# Engineering a nanobody against a GreA/GreB C-terminal domain protein

The surface covered by this nanobody was a patchwork of strands, loops and helical segments, where methionine, tryptophan and proline side chains offered nonpolar packing and a cluster of arginine, aspartate and serine offered polar partners. It belonged to a transcription elongation factor GreA/GreB C-terminal domain-containing protein from Cytophagales, of which the sequence below may be a single domain.

Target: MKGEANQVLLSEEDHRLLTALTENVSAQGNQQEMTLSYEISRAKVLPNDKMPSGAVRLNSQVKVKDLDSNREMQITIVLPQFADVKQNKISVLTPMGSALIGLSEGNKIAWKMPAGIRNLEVLEVTYLGE

Starting nanobody: QVQLQESGGGLVQAGGSLRLSCAGSGRTGSFLAMAWFRQAPGKEREFVSSILILFDSPVYRDSVKGRFTIARDNAANAVYLQMNSLKPEDTAVYYCAAELFEDSEVYWGQGTQVTVSS

The predicted pose of the binder on its target:
């Protein structure tokens, strides 16, 4: 879970796309996709034009701080078909992408890795549009 | 399909060193994070170390801090675990695990045996 202090905000379009992306998860039993499905179900859904500028959306460029190392990185959260390591575009289905989607600038989240928990802070969000 | 292969395990005397490698095949240049776990006979698999590739940010379990180093190999799909000052309690099968940029799966290797004799 993304922690009690963090409200998840999704645009109507992102909610629709993410719901479609996760609706086949039951056939495979993928634990990460089931976790994302839970976050989608609890999200506050807003009209696309009412989304705050600092909210992490599909196709948002996000500056993230790793609080354990104080290192910063800029990544873009995308649908799986648009993932591209050379452009730092990560799929929303990854644990990191799933942890960040729907958060806002200033939010902190514990990101679950294969091996452990990392503490991340969303510093800056730039929505790149469709 | 991604396949992970560990190598570098073996038998070593206490106080010695080993370097484990974990290399991926299939997809190229796509790792987001990699980790090492270990499992001794009759015990649960336990976390040893991990690295976030994008941040070059390693983490270690307390009992190996200062003795083990995880780092990216110059090859894009590989990491290594340098294990120094080995102790008999480090004896275990060591497994690597990886997370990719593009999917939700965690991939696991088959394991490599490390045995530290006193």

All complexes were modeled, and all binding outcomes were predicted from them rather than measured. Residues are numbered sequentially along each chain, without an antibody numbering scheme.

In the starting design, the nanobody's CDR2 placed Leu52 against target Trp111 and Arg118, while its Ser57 hydrogen-bonded to target Asp66, Ser69 and Arg118. In CDR3, Glu99 rested on target Pro95 and Pro114, and Phe101 formed a backbone hydrogen bond with target Ser91. This design served as the first lead, and each variant was made by substituting residues in the current lead.

## Variant 1

Ile51Asp/Ser57Gln/Val59Trp ranked lower than the starting design and was set aside. The variant could not be placed reliably on the target, so only its former contacts offered clues. Binder Ser57 had fitted among target Asp66, Ser69 and Arg118, with binder Val59 lying against that arginine. The longer glutamine and bulky tryptophan may have crowded this cluster.

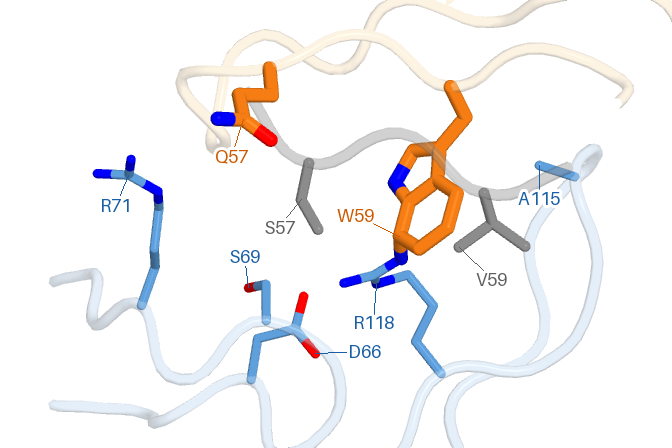
Ser57Gln and Val59Trp are shown with old side chains in gray, new ones in orange, and target residues including Asp66, Ser69 and Arg118 in blue. Throughout, dashed lines are the polar contacts of just the one model drawn; the description keeps to bonds found in a majority of the models.

## Variant 2

Ala33Pro/Pro58Gly was predicted to bind far worse than the starting design. Binder Ala33 had made no steady contact and Pro58 had only grazed target Arg118, so direct contacts did not explain the loss, and the new binding geometry was uncertain. Because proline restricts a backbone and glycine loosens it, altered loop shapes were a plausible cause.

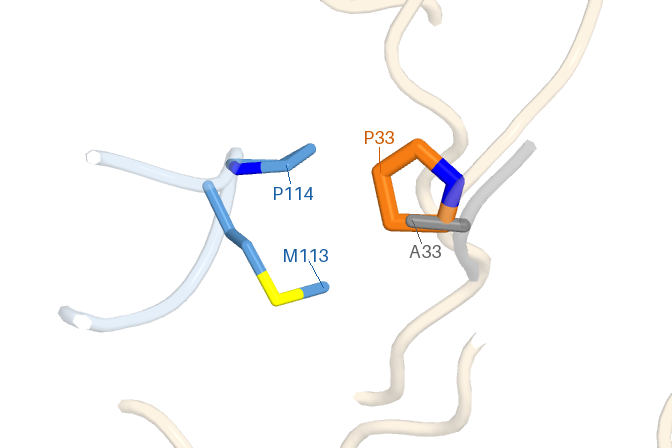
Ala33Pro is shown near target Met113 and Pro114, with the variant laid onto the earlier design's pose.

## Variant 3

Leu54Ile/Ser57Asp/Asp103Asn left predicted affinity about the same, and the starting design remained the lead. Binder Asp57 gained a salt bridge with target Arg118 but brought its negative charge close to target Asp66. Binder Ile54 lost the leucine's packing against target Met73 and Asn88, while Asn103 stayed as peripheral as the aspartate. A hydrogen bond from binder Glu105 to target Asn30 also disappeared. Gains and losses may have canceled.

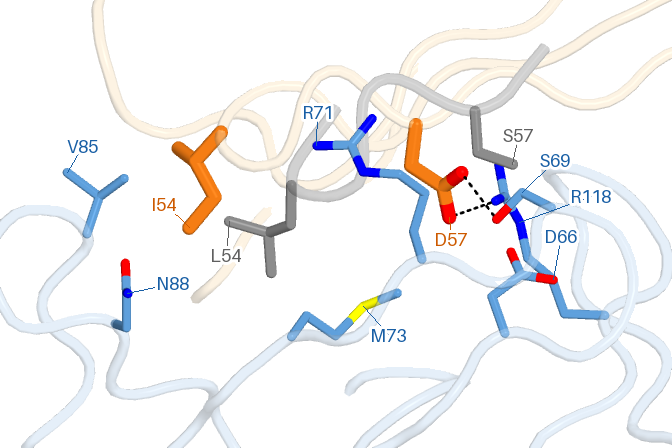
Ser57Asp and Leu54Ile are shown with target Asp66, Arg71, Met73, Asn88 and Arg118.

## Variant 4

Predicted affinity fell with Ser50Gln/Leu52Pro/Leu54Ile/Asp56Tyr, and no dependable model of the complex emerged. Binder Ser50 and Asp56 had made only glancing contacts, whereas Leu52 had packed against target Trp111 and Arg118. Proline could have shortened that reach and distorted CDR2, although its effect could not be separated from the other substitutions.

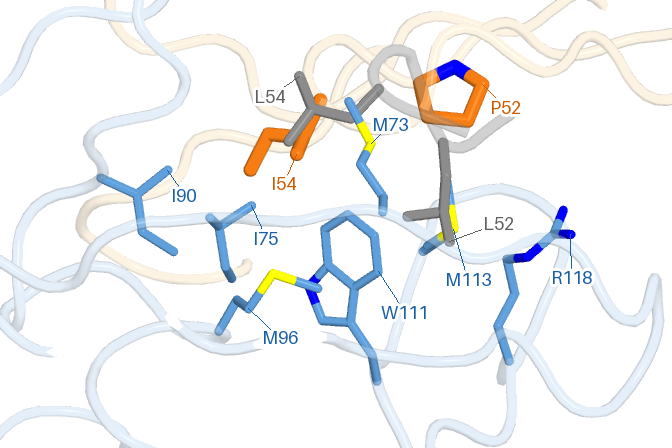
Leu54Ile and Leu52Pro appear beside target Met73, Ile90, Trp111 and Arg118.

## Variant 5

Leu52Glu/Leu100Asn ranked below the starting design. Both substitutions replaced a leucine with a polar residue, and the binder's placement became uncertain. Binder Leu100 had scarcely touched target Thr94. Glu52, however, put a charge where leucine had met target Trp111, and the cost of shedding water there may have outweighed any attraction to target Arg118.

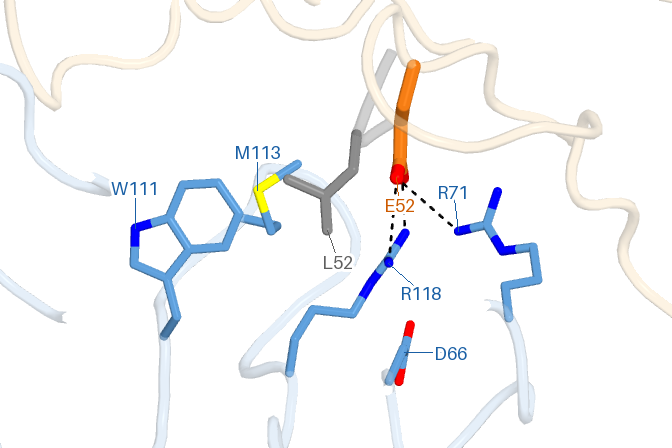
Leu52Glu is shown among target Asp66, Arg71, Trp111, Met113 and Arg118.

## Variant 6

Asp56Glu/Ser57Asp/Phe101Gly was predicted to bind better and became the current lead. Binder Asp57 formed salt bridges with target Arg71 and Arg118, which plausibly offset its proximity to target Asp66. Binder Glu56 made a backbone hydrogen bond to target Arg71, which the aspartate had only brushed.

Binder Gly101 gave up the phenylalanine's packing on target Val85, Asn88, Lys89 and Ile90 but kept the backbone hydrogen bond with target Ser91. Binder Leu32 also lost contact with target Met96. Glycine may have let CDR3 settle with less strain, but the gain belonged to the three substitutions together.

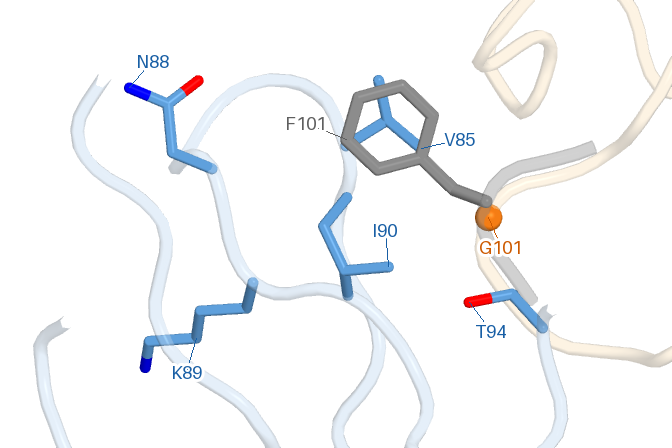
Phe101Gly is shown with target Val85, Asn88, Lys89, Ile90 and Thr94.

## Variant 7

Glu99Pro/Gly101Glu ranked far lower than the new lead and gave no trustworthy binding geometry. In the lead, binder Glu99 packed against target Pro95 and hydrogen-bonded to the backbone of target Ala115. A proline side chain could not supply that bond, and both substitutions restricted the backbone, possibly disturbing its pairing with target Ser91.

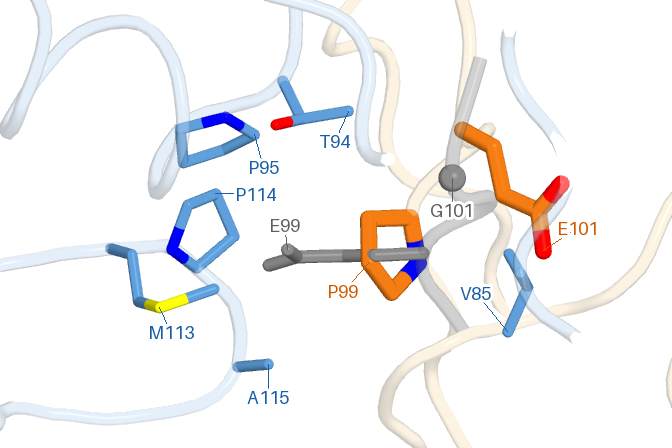
Gly101Glu and Glu99Pro are laid onto the earlier design's pose near target Val85, Pro95 and Ala115.

## Variant 8

With Leu52Met/Glu99Val, predicted affinity was far lower, and the new contacts could not be established. Binder Leu52 had nestled against target Met73, Met96 and Arg118. Methionine preserved its nonpolar character but not its branched shape, while valine lacked the group with which Glu99 had bonded to target Ala115. Either change could have contributed.

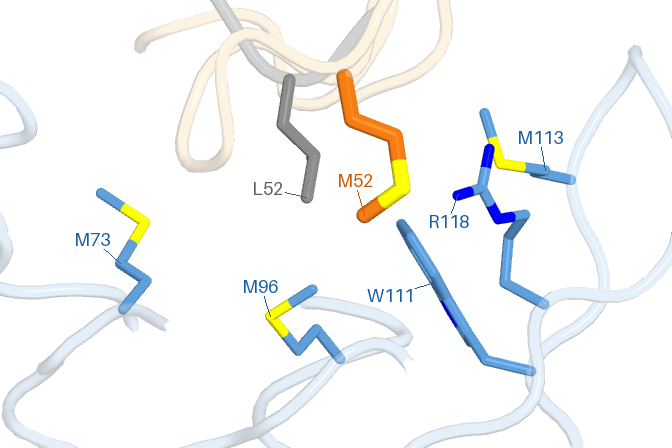
Leu52Met appears among target Met73, Met96, Trp111, Met113 and Arg118.

## Variant 9

Val59Glu/Glu99Tyr was predicted to bind worse than the current lead. Binder Glu59 kept the packing on target Arg118 and added a salt bridge to it. Binder Tyr99 lay against target Met113 and Pro114, giving up the glutamate's contacts with target Pro95 and Ala115.

The whole nanobody shifted: its Leu32 reached target Trp111, but its Phe47 lost target Gly116, and its Ser50 lost both packing and a hydrogen bond with target Ala115. The new salt bridge apparently could not compensate for the disturbed fit along this target loop.

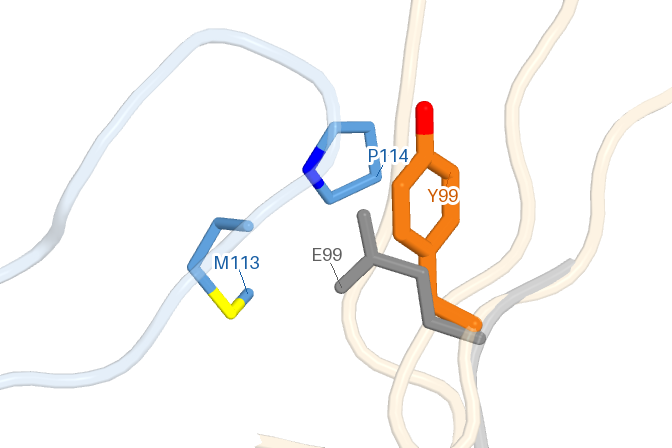
Glu99Tyr is shown near target Met113 and Pro114, with the old binder laid onto the new pose.

## Variant 10

Val59Gln/Asp103Tyr ranked lower, leaving the lead unchanged. Binder Gln59 still lay against target Arg118 and added packing on target Ile117 and a hydrogen bond to its backbone. Binder position 103 remained marginal, with tyrosine just brushing target Thr94. These contacts did not explain the decline.

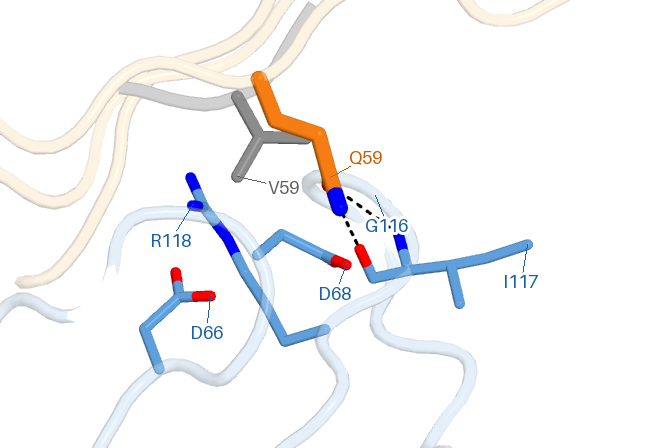
Val59Gln is shown with target Gly116, Ile117 and Arg118.

## Variant 11

Ala35Phe/Glu99Ala/Gly101Leu had far lower predicted affinity, and its position on the target was unresolved. Binder Ala35 had packed against target Ala115, where a phenyl ring may have been too large. Binder Ala99 lacked the carboxylate that had bonded to the same target residue, and Leu101 returned bulk to the segment paired with target Ser91.

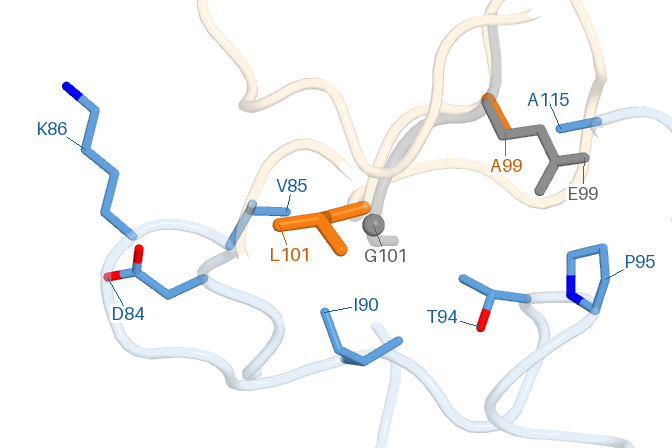
Gly101Leu and Glu99Ala are laid onto the earlier design's pose beside target Val85, Ile90, Pro95 and Ala115.

## Variant 12

Glu56Asp/Glu99Arg/Gly101Tyr/Val106Leu ranked far below the current lead, with no reliable arrangement of the two proteins. The substitutions at binder positions 56 and 106, which had contacted target Arg71 and Pro114 respectively, were conservative. Reversing the charge at position 99, beside target Pro95, and replacing Gly101 with a ring seemed likelier causes, though neither was tested alone.

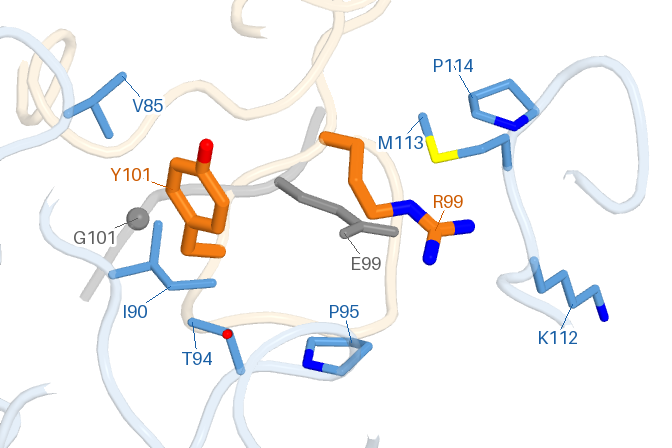
Gly101Tyr and Glu99Arg appear with target Val85, Ile90, Pro95, Lys112 and Pro114.

## Variant 13

Leu54Ile/Val106Leu ranked higher, and both substitutions were carried forward. Binder Ile54 packed against target Val85 as leucine had, while Leu106 touched target Pro114 more lightly than valine had. Elsewhere, binder Leu32 gained contact with target Thr94. The local contacts offered no clear explanation, although a subtle adjustment of fit was possible. Each substitution had appeared earlier in a lower-ranking variant, showing how little a combined result could say about one member.

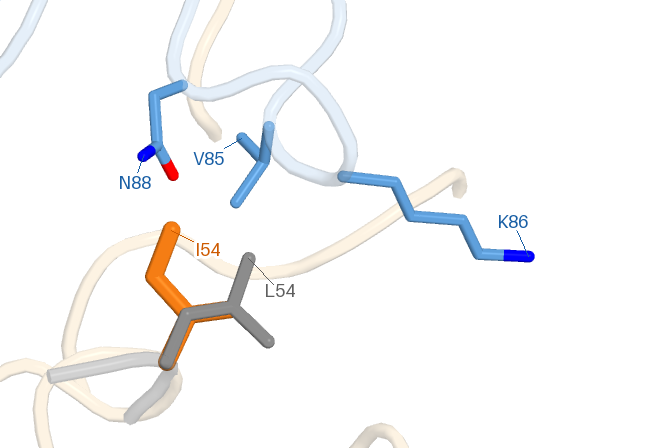
Leu54Ile is shown beside target Val85, Lys86 and Asn88.

## Variant 14

Asp57Ser/Gly101Tyr/Ser104Asn/Glu105Tyr was predicted to bind far worse and was discarded. Binder Ser57 recovered its original hydrogen bonds but surrendered the salt bridge with target Arg118. Binder Tyr101 packed against target Val85 and Ile90, yet both it and Glu102 lost backbone hydrogen bonds to target Ser91.

Binder Asn104 kept a hydrogen bond to target Asn30 but lost the serine's contacts with target Glu33 and Leu93, and binder Tyr105 found no steady partner. One reading was that added aromatic packing made a poor exchange for the lost polar interactions.

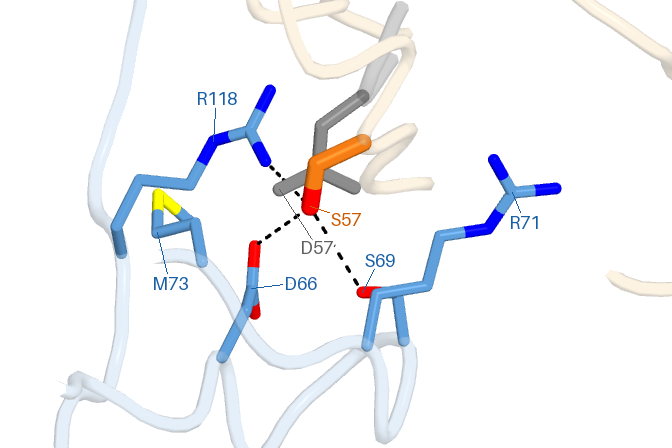
Asp57Ser is shown among target Asp66, Ser69, Arg71, Met73 and Arg118.

## Variant 15

Predicted affinity rose with Gly29Ala/Ser30Asp/Ile54Gln/Pro58Thr, which became the current lead. Binder Gln54 retained the packing on target Val85 and added a hydrogen bond to its backbone, something an isoleucine side chain could not do. Binder Ala29, Asp30 and Thr58 only skimmed the target.

Elsewhere, binder Asp57 gained packing on target Met73, while binder Ala35 and Ser50 lost theirs on target Ala115, and binder Glu56 lost its bond to target Arg71. The glutamine's new bond may have helped, but so might a change in loop shape.

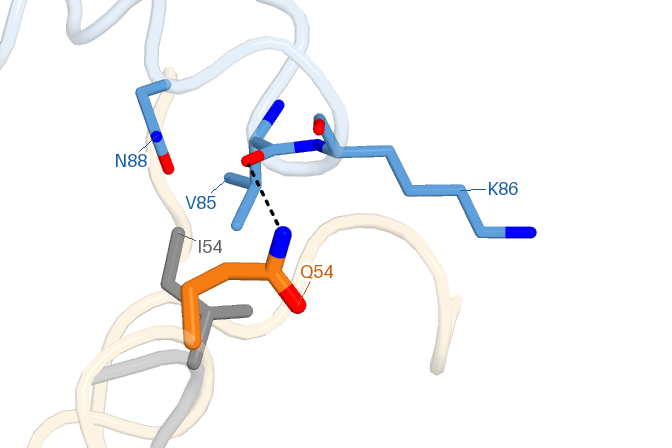
Ile54Gln is shown beside target Val85, Lys86 and Asn88.

## Variant 16

Leu32Phe/Glu105Arg ranked higher than the current lead and was retained. Binder Phe32 kept the leucine's contact with target Ile90 and also reached target Met96, so its larger ring plausibly covered this nonpolar patch more fully. Neither glutamate nor arginine at binder position 105 made a steady contact, although a longer-range effect of the charge reversal could not be excluded.

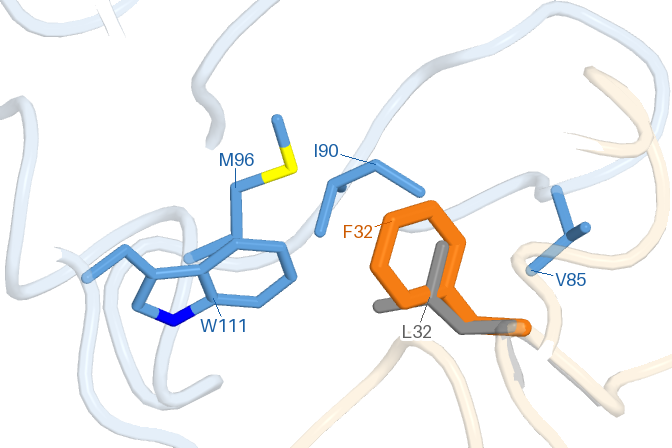
Leu32Phe appears among target Val85, Ile90, Met96 and Trp111.

## The final design

Variant 16 was the best design overall and was predicted to bind far better than the starting nanobody.

Final nanobody: QVQLQESGGGLVQAGGSLRLSCAGSGRTADFFAMAWFRQAPGKEREFVSSILIQFEDTVYRDSVKGRFTIARDNAANAVYLQMNSLKPEDTAVYYCAAELGEDSRLYWGQGTQVTVSS

It had accumulated Gly29Ala/Ser30Asp/Leu32Phe in CDR1, Leu54Gln/Asp56Glu/Ser57Asp/Pro58Thr in CDR2, and Phe101Gly/Glu105Arg/Val106Leu in CDR3.

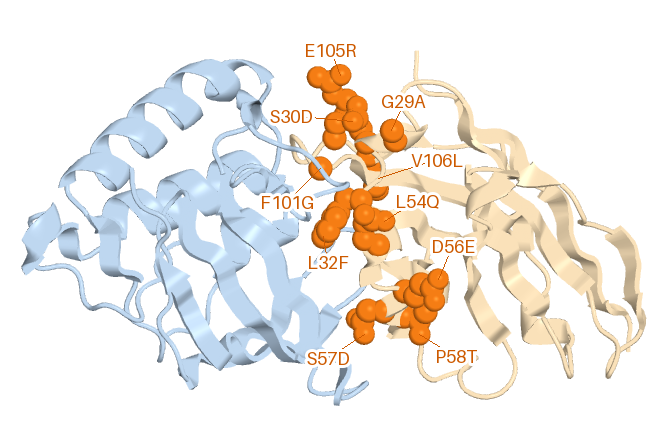
The whole final complex is shown with the target in pale blue, the binder in pale orange, and side chains that differ from the start as orange spheres.

## What the target wanted from a binder

The predictions favored hydrophobic side chains over the target's nonpolar patches. Binder Phe32 covered target Ile90 and Met96, binder Leu52 met target Met73, Trp111 and Arg118, and binder Phe55, never varied, lay along the target strand from Met73 to Ile75. Binder Phe37, Phe47 and Leu106 packed against the target loop from Pro114 to Gly116.

At the polar cluster, the higher-ranking designs carried a short, acidic Asp57 beside target Arg71 and Arg118, with a compact Val59 against the latter. Binder position 54 was more permissive, holding leucine, isoleucine and glutamine in successive leads. In CDR3, the predictions favored Glu99 against target Pro95, Gly101 and Glu102 bonded through the backbone to target Ser91, and a small, polar Ser104 at target Asn30.

The changes to avoid were replacing binder Leu52, Val59 or Glu99 and returning a large side chain to position 101. Every variant that did so ranked lower, though always with other substitutions present. Across these variants, the predictions favored preserving the fit to the target's backbone over adding side-chain contacts at its expense.